Tuning a helical minibinder against PilI

The site on the twitching motility protein PilI from Herbaspirillum poses a mixed chemical problem. Leucine, valine and proline side chains lie beside loops with exposed backbone, so a binder has to cover nonpolar surface while still giving those polar groups hydrogen-bond partners.

The target sequence: MTQNEAANVPQVQWKSSRLREFQARLLERMEAARDGSGMRDSRLGVVVGELYCLLDPREASEITRLMPVTKVPLTKDWYLGLANVRGNLVGVVDLQRFLGGAQQVPGKESRVIVVSAALSGTSALMVSQVLGLRHIQEMTLKEDAGDAAEIISGKRYLDRDQQEWVEISLAAVIGDARFLQVGL

The starting binder: MDEYERLLRQLQQAKQLLQLAQRAKRARGGDDPYIDKLIRQAKRQIPKIYRKIGEYRRRRRRR

The binder had 63 residues, so any higher residue number below belongs to the target. Its first helix ran from the target's Leu119 and Leu180 to Pro73, and its second lay against the Leu89 strand. Each variant was built on the best design so far, the working design, and compared with it. All structures and changes in binding were computed, and none was measured in the lab.

A24L enlarged a first-helix alanine that only grazed the target from Thr70 to Pro73. The model suggested that it left affinity about where it was, so the starting sequence remained the working design. Leu24 packed on Thr70, but Ile35 lost its contact there and Arg23 stopped packing on Pro73. The leucine probably just traded some contacts for others.

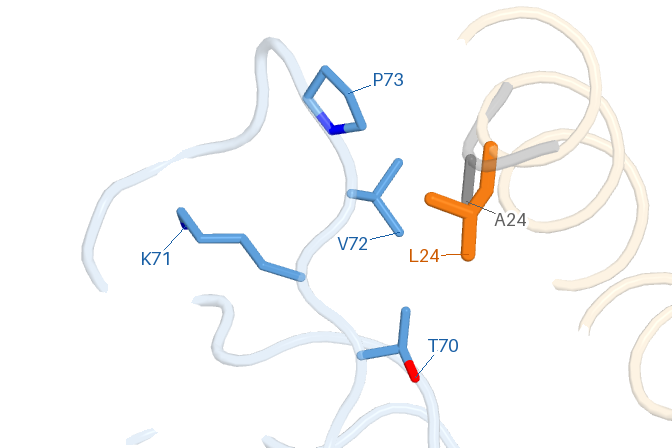
A24L beside target residues Thr70 to Pro73, with the old side chain gray, the new one orange and the target blue, as in all close-ups. Dashes in these pictures mark polar contacts in a single prediction; the text follows the consensus of the predictions, so the two can differ.

R23W/I35L changed an arginine that packed on Val72 and Pro73 and hydrogen-bonded to the backbone of Pro73 and Leu74, along with a second-helix isoleucine resting on Thr70. With both in place, the binder was predicted to underperform the working design. Leu35 still reached Thr70, while Trp23 held only Pro73. A rigid indole may follow this loop less well than a flexible arginine, though neither substitution was tried alone.

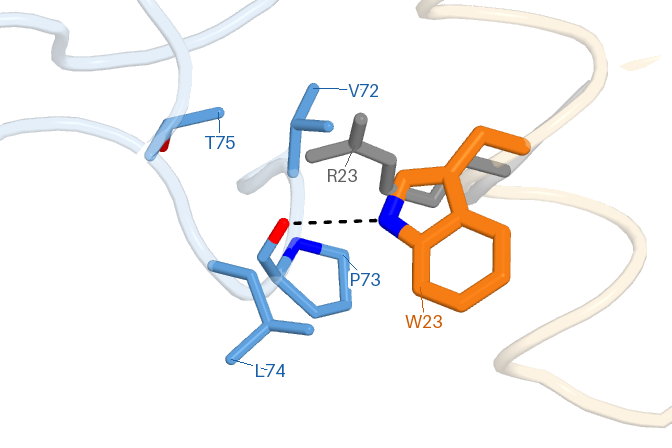
R23W with the target's Val72, Pro73, Leu74 and Thr75.

Q13F/A27I replaced a glutamine that hydrogen-bonded to Ser120 and Thr122 and packed on Leu180, plus an alanine against Pro73. The pair seemed to hurt predicted binding badly. Phe13 found Ser120, Ile174, Phe179 and Leu180, and Ile27 stayed on Pro73, but the glutamine's hydrogen bonds were gone and Arg9 lost hold of Asp176 and Leu180. Covering hydroxyls with a nonpolar ring could have cost more than the packing returned.

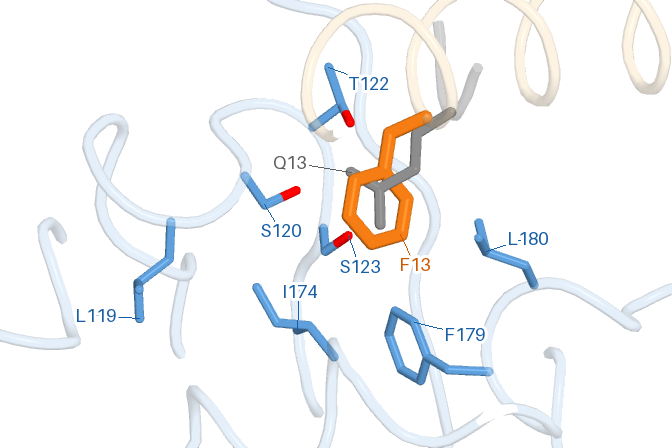
Q13F among the target's Ser120, Thr122, Ile174, Phe179 and Leu180.

L38V shortened a second-helix leucine that packed on Leu89. With it, the binder was expected to bind far less tightly. The model could not place the binder reliably, so there were no new contacts to read. Valine has less reach and suits helices less well, and either could explain the loss.

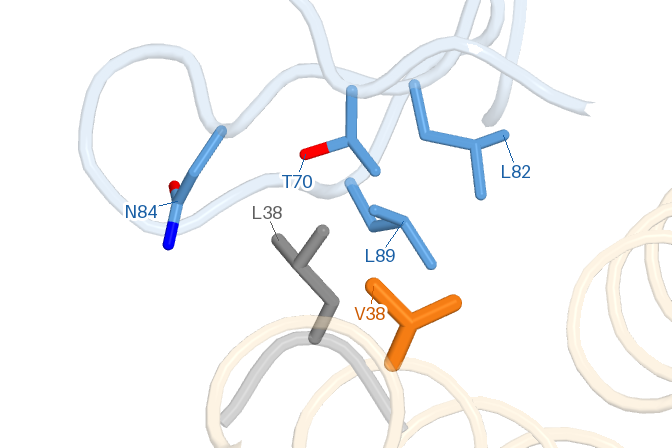
L38V near the target's Thr70, Leu82, Asn84 and Leu89.

L17Y/A27I altered the leucine nestled against Leu89, Val90 and Thr122, together with the alanine on Pro73. The model suggested much lower affinity and gave no trustworthy arrangement of the complex. Tyrosine may have been too large and polar for that spot, but Ile27 had now appeared in two poor variants and could share the blame.

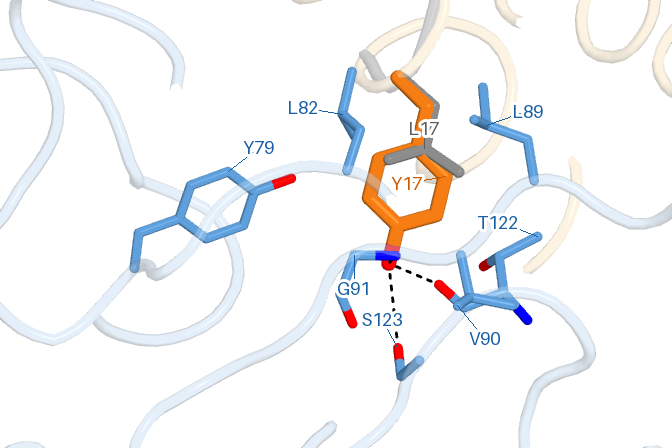
L17Y with the target's Tyr79, Leu82, Leu89, Val90 and Thr122.

R9D/A42V changed an arginine that hydrogen-bonded to the backbone of Ile174 and Asp176 and packed on Gly175 and Leu180, and a second-helix alanine just brushing Leu89. This binder was predicted to fall far behind the working design. Val42 packed on Leu89, but Asp9 made no lasting contact, and Gln12 and Gln13 came off Leu180. A short carboxylate cannot donate to backbone carbonyls and may be repelled by Asp176, which made it the likelier culprit.

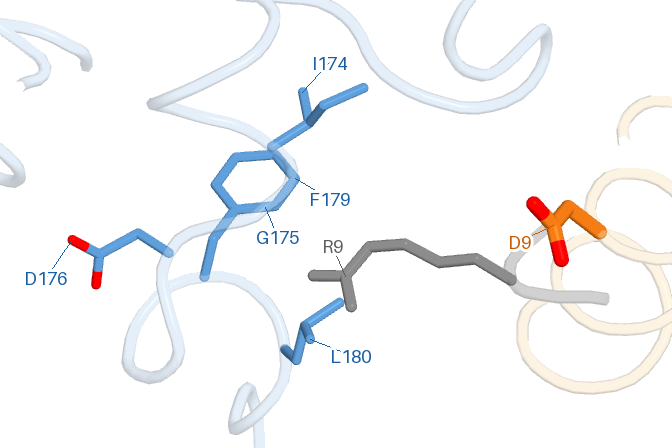
R9D beside the target's Ile174, Gly175, Asp176 and Leu180.

Q13R/A42L revisited the glutamine bonded to Ser120 and Thr122 and the alanine near Leu89. The change seemed to do heavy damage to modelled binding. Leu42 packed on Leu89, while Arg13 left the two hydroxyls, bonded to the Ile174 backbone and lay on Phe179 and Leu180. Arg9 lost its contacts from Ile174 to Asp176, so the two arginines may have competed for one site.

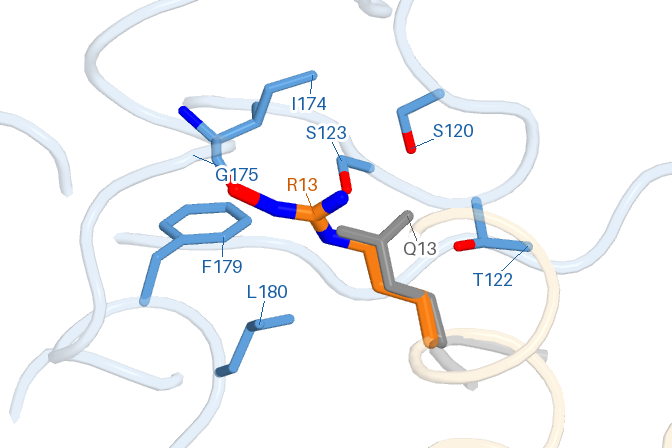
Q13R with the target's Ser120, Thr122, Ile174, Phe179 and Leu180.

R23L/L38R swapped the residue types of the arginine on the Pro73 loop and the leucine on Leu89. Binding was expected to be far weaker, and no dependable pose emerged. Leucine cannot make the arginine's hydrogen bonds, and arginine would put a charge against Leu89, so either might have been responsible.

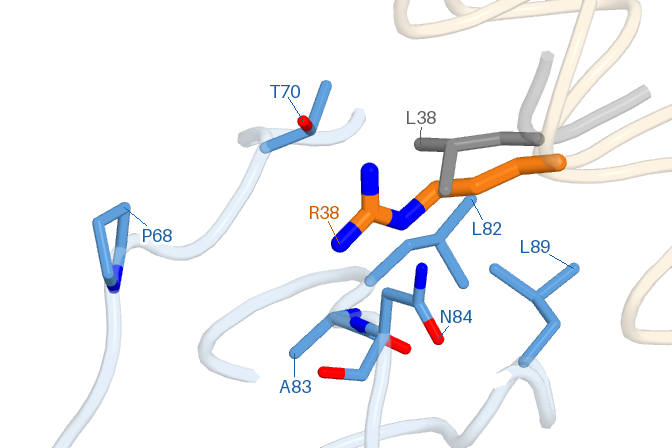
L38R near the target's Thr70, Leu82, Asn84 and Leu89.

A14Q lengthened a first-helix alanine that had only a glancing contact with Thr122. The model suggested lower affinity than before. Gln14 merely skimmed Leu89 and Thr122, while Arg9, more than a turn away, lost its contacts from Ile174 to Asp176. The extra bulk may have shifted how the helix sat.

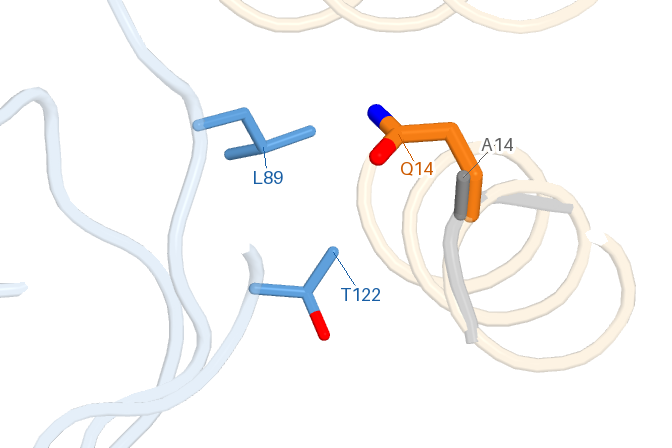
A14Q beside the target's Leu89 and Thr122.

Q12E/A14Q combined that substitution near Thr122 with a change to a glutamine packed on Leu180. The binder again appeared weaker than the working design in the prediction. Glu12 held no consistent contact, and Arg9 lost the same partners. Since A14Q alone had done similar harm, the glutamate's own effect was unclear.

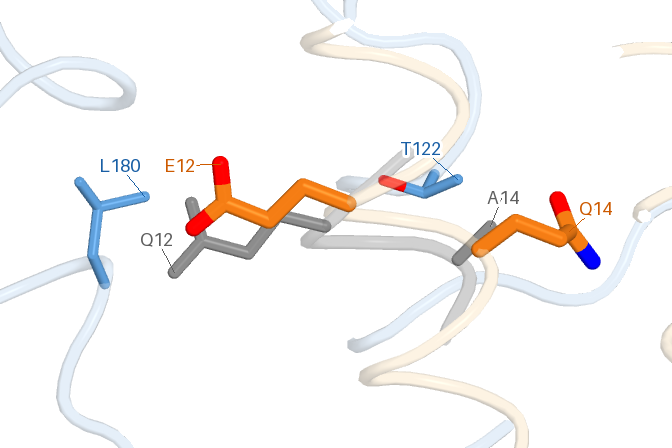
Q12E/A14Q with the target's Thr122 and Leu180.

A14E put an acid in place of the same alanine by Thr122. It seemed to hurt predicted binding severely. Glu14 hardly reached Thr122, and Arg9 once more let go of its backbone partners. The contacts did not show why this was worse than glutamine, though partly burying an unpaired charge would add a cost.

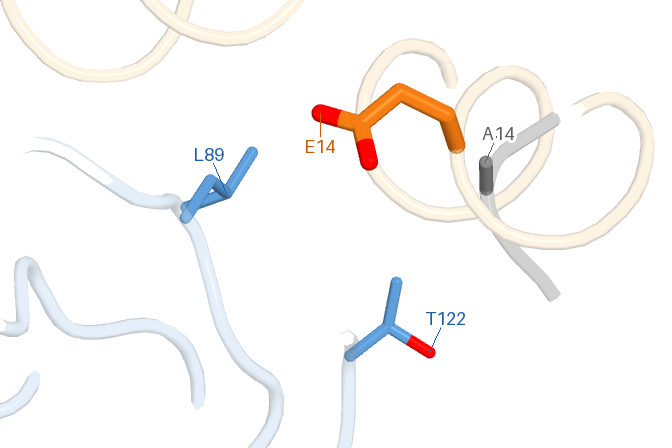
A14E beside the target's Leu89 and Thr122.

R9M removed the guanidinium from the residue that bonded to Ile174 and Asp176 and lay on Gly175 and Leu180. The binder was expected to bind about as tightly, and the working design stayed. Met9 packed on Ile174 without any hydrogen bond. A long, flexible nonpolar chain could apparently compensate, so the lost Arg9 bonds were probably not the whole explanation for earlier declines.

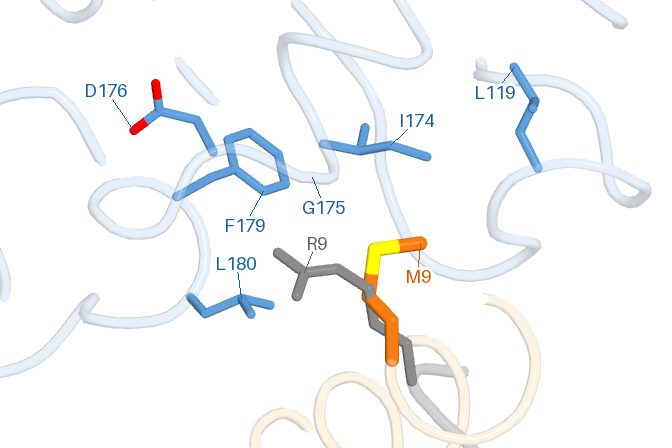
R9M with the target's Ile174, Gly175, Asp176 and Leu180.

R9L/A21G changed that same backbone-bonding arginine and a first-helix alanine at the edge of Leu82. The model suggested reduced affinity. Leu9 packed on Ile174 and Leu180, and Gly21 remained marginal to Leu82. Given that methionine was tolerated, glycine's tendency to loosen a helix was a plausible cause, although leucine's branched shape could also have mattered.

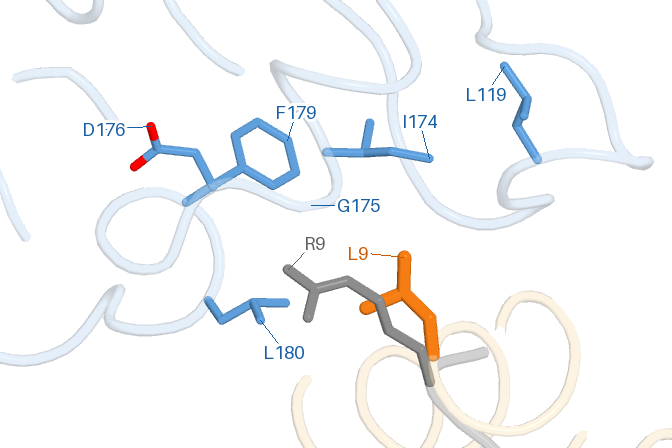
R9L with the target's Ile174, Gly175, Asp176 and Leu180.

Q10L replaced a glutamine that hydrogen-bonded to the Ala117 backbone and packed on Ser120. The binder was predicted to trail the working design. Leu10 kept the packing but could not make the bond, and Arg9 lost its bond to Asp176. This loop seemed to prefer a polar partner.

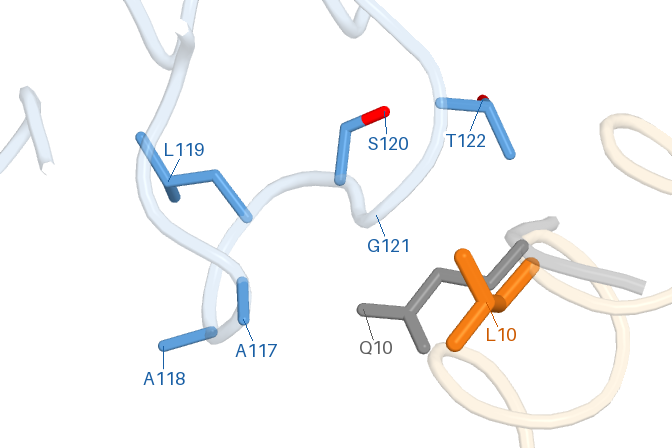
Q10L along the target's loop from Ala117 to Thr122.

R9F/A21D put a ring in place of the arginine on Ile174 to Asp176, and an acid in place of the alanine grazing Leu82. The pair seemed very harmful to modelled binding, and the binder's position became uncertain. A stiff ring might fit poorly at position 9, and aspartate would bring charge toward a leucine while weakening the helix. Their effects could not be separated.

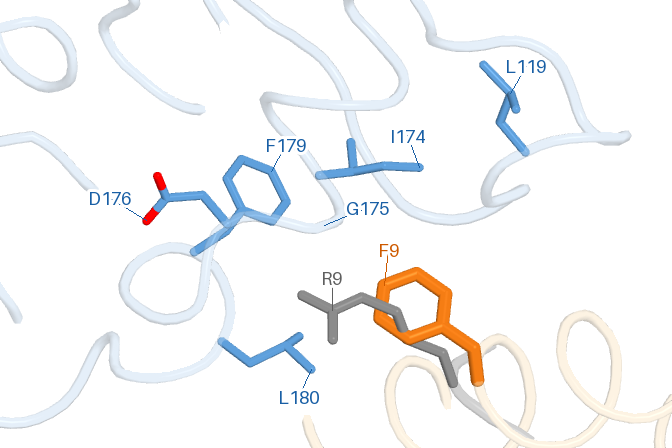
R9F near the target's Ile174, Asp176, Phe179 and Leu180.

Q45N shortened a second-helix glutamine that packed on Leu89 and hydrogen-bonded to its backbone. Binding was expected to be roughly unchanged, so the substitution was not kept. Asn45 had no stable target contact, and Gln41 lost its bond to Asn84. These peripheral bonds apparently contributed little.

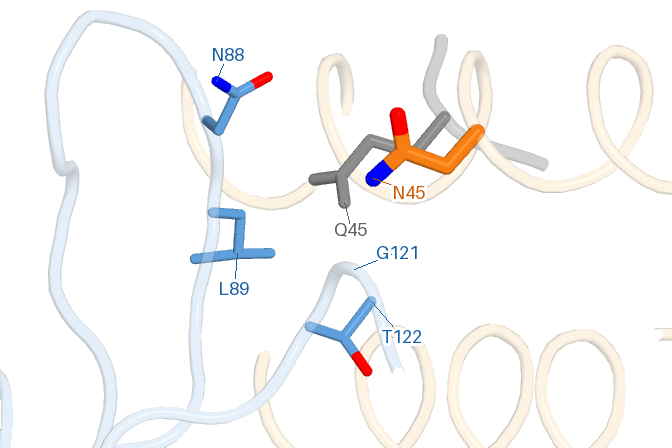
Q45N near the target's Asn88 and Leu89.

A42H enlarged the alanine that brushed Leu89. The model suggested higher affinity than before, and this became the working design. His42 packed on Leu89. On the first helix, Arg9, Gln13 and Gln16 gained backbone bonds to Gly175, Ile174 and Phe179, respectively, while the bonds to Asp176 and Leu180 lapsed and Leu20 left Leu82. The ring may have filled a gap and reseated the binder slightly. Valine and leucine had also reached Leu89, but only alongside other substitutions, so histidine was not shown to be uniquely suited.

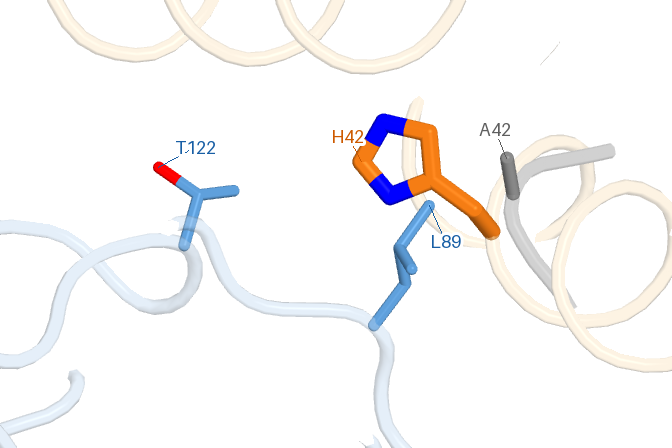
A42H beside the target's Leu89 and Thr122.

R6L/Q45N, built on the His42 design, replaced a first-helix arginine lying on Leu119 and the glutamine at 45, which now only skimmed Asn88. The binder was predicted to outbind the working design, and both substitutions were kept. Leu6 packed on Leu119, Asn45 hydrogen-bonded to Asn88, and Arg9 and Gln16 regained their bonds to Asp176 and Leu180, though Gln16 gave up others. Leucine is a natural partner for Leu119, but Asn45 made a bond it had lacked before His42, so either could have helped.

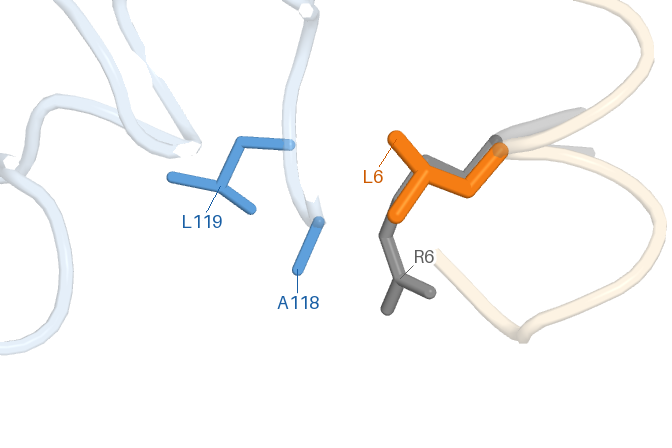
R6L beside the target's Ala118 and Leu119.

The best design overall carried R6L/A42H/Q45N. It was predicted to bind far better than the start, with a confidently modelled interface.

Its sequence: MDEYELLLRQLQQAKQLLQLAQRAKRARGGDDPYIDKLIRQHKRNIPKIYRKIGEYRRRRRRR

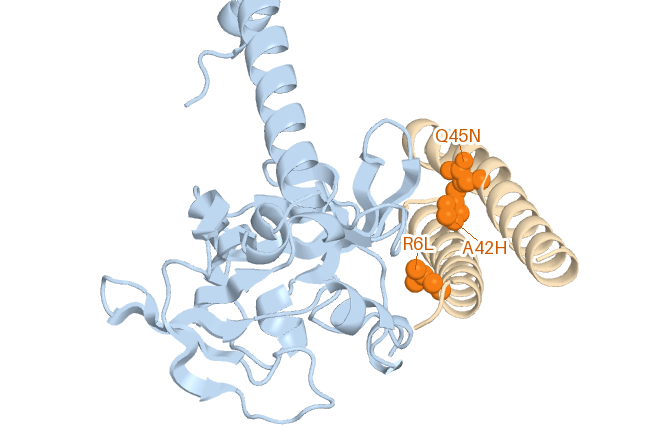
The final complex, with the target pale blue, the binder pale orange and the side chains that differ from the start as orange spheres.

Taken together, the predictions favored a nonpolar center with flexible hydrogen-bond donors around it. Binder residues Leu17, Leu38 and His42 covered the target's Leu89, Leu20 lay on Val72, Tyr79 and Val182, and Leu6 met Leu119. Among the polar contacts, Gln10 bonded to the backbone from Ala117 to Leu119, Gln13 to Ser120, Gln16 to the Leu180 backbone, Arg23 to the Pro73 loop and Asn45 to Asn88. Position 9 suited a long, flexible chain, either arginine or methionine.

The clearest things to avoid, according to the predictions, were shortening Leu38 to valine, making Gln10 nonpolar, and replacing Ala14 with glutamine or especially glutamate. Less certainly, because they came in pairs, they also argued against aspartate at 9 or 21, glycine at 21, bulkier residues at 13, 17 or 27, arginine at 38, and giving up Arg23.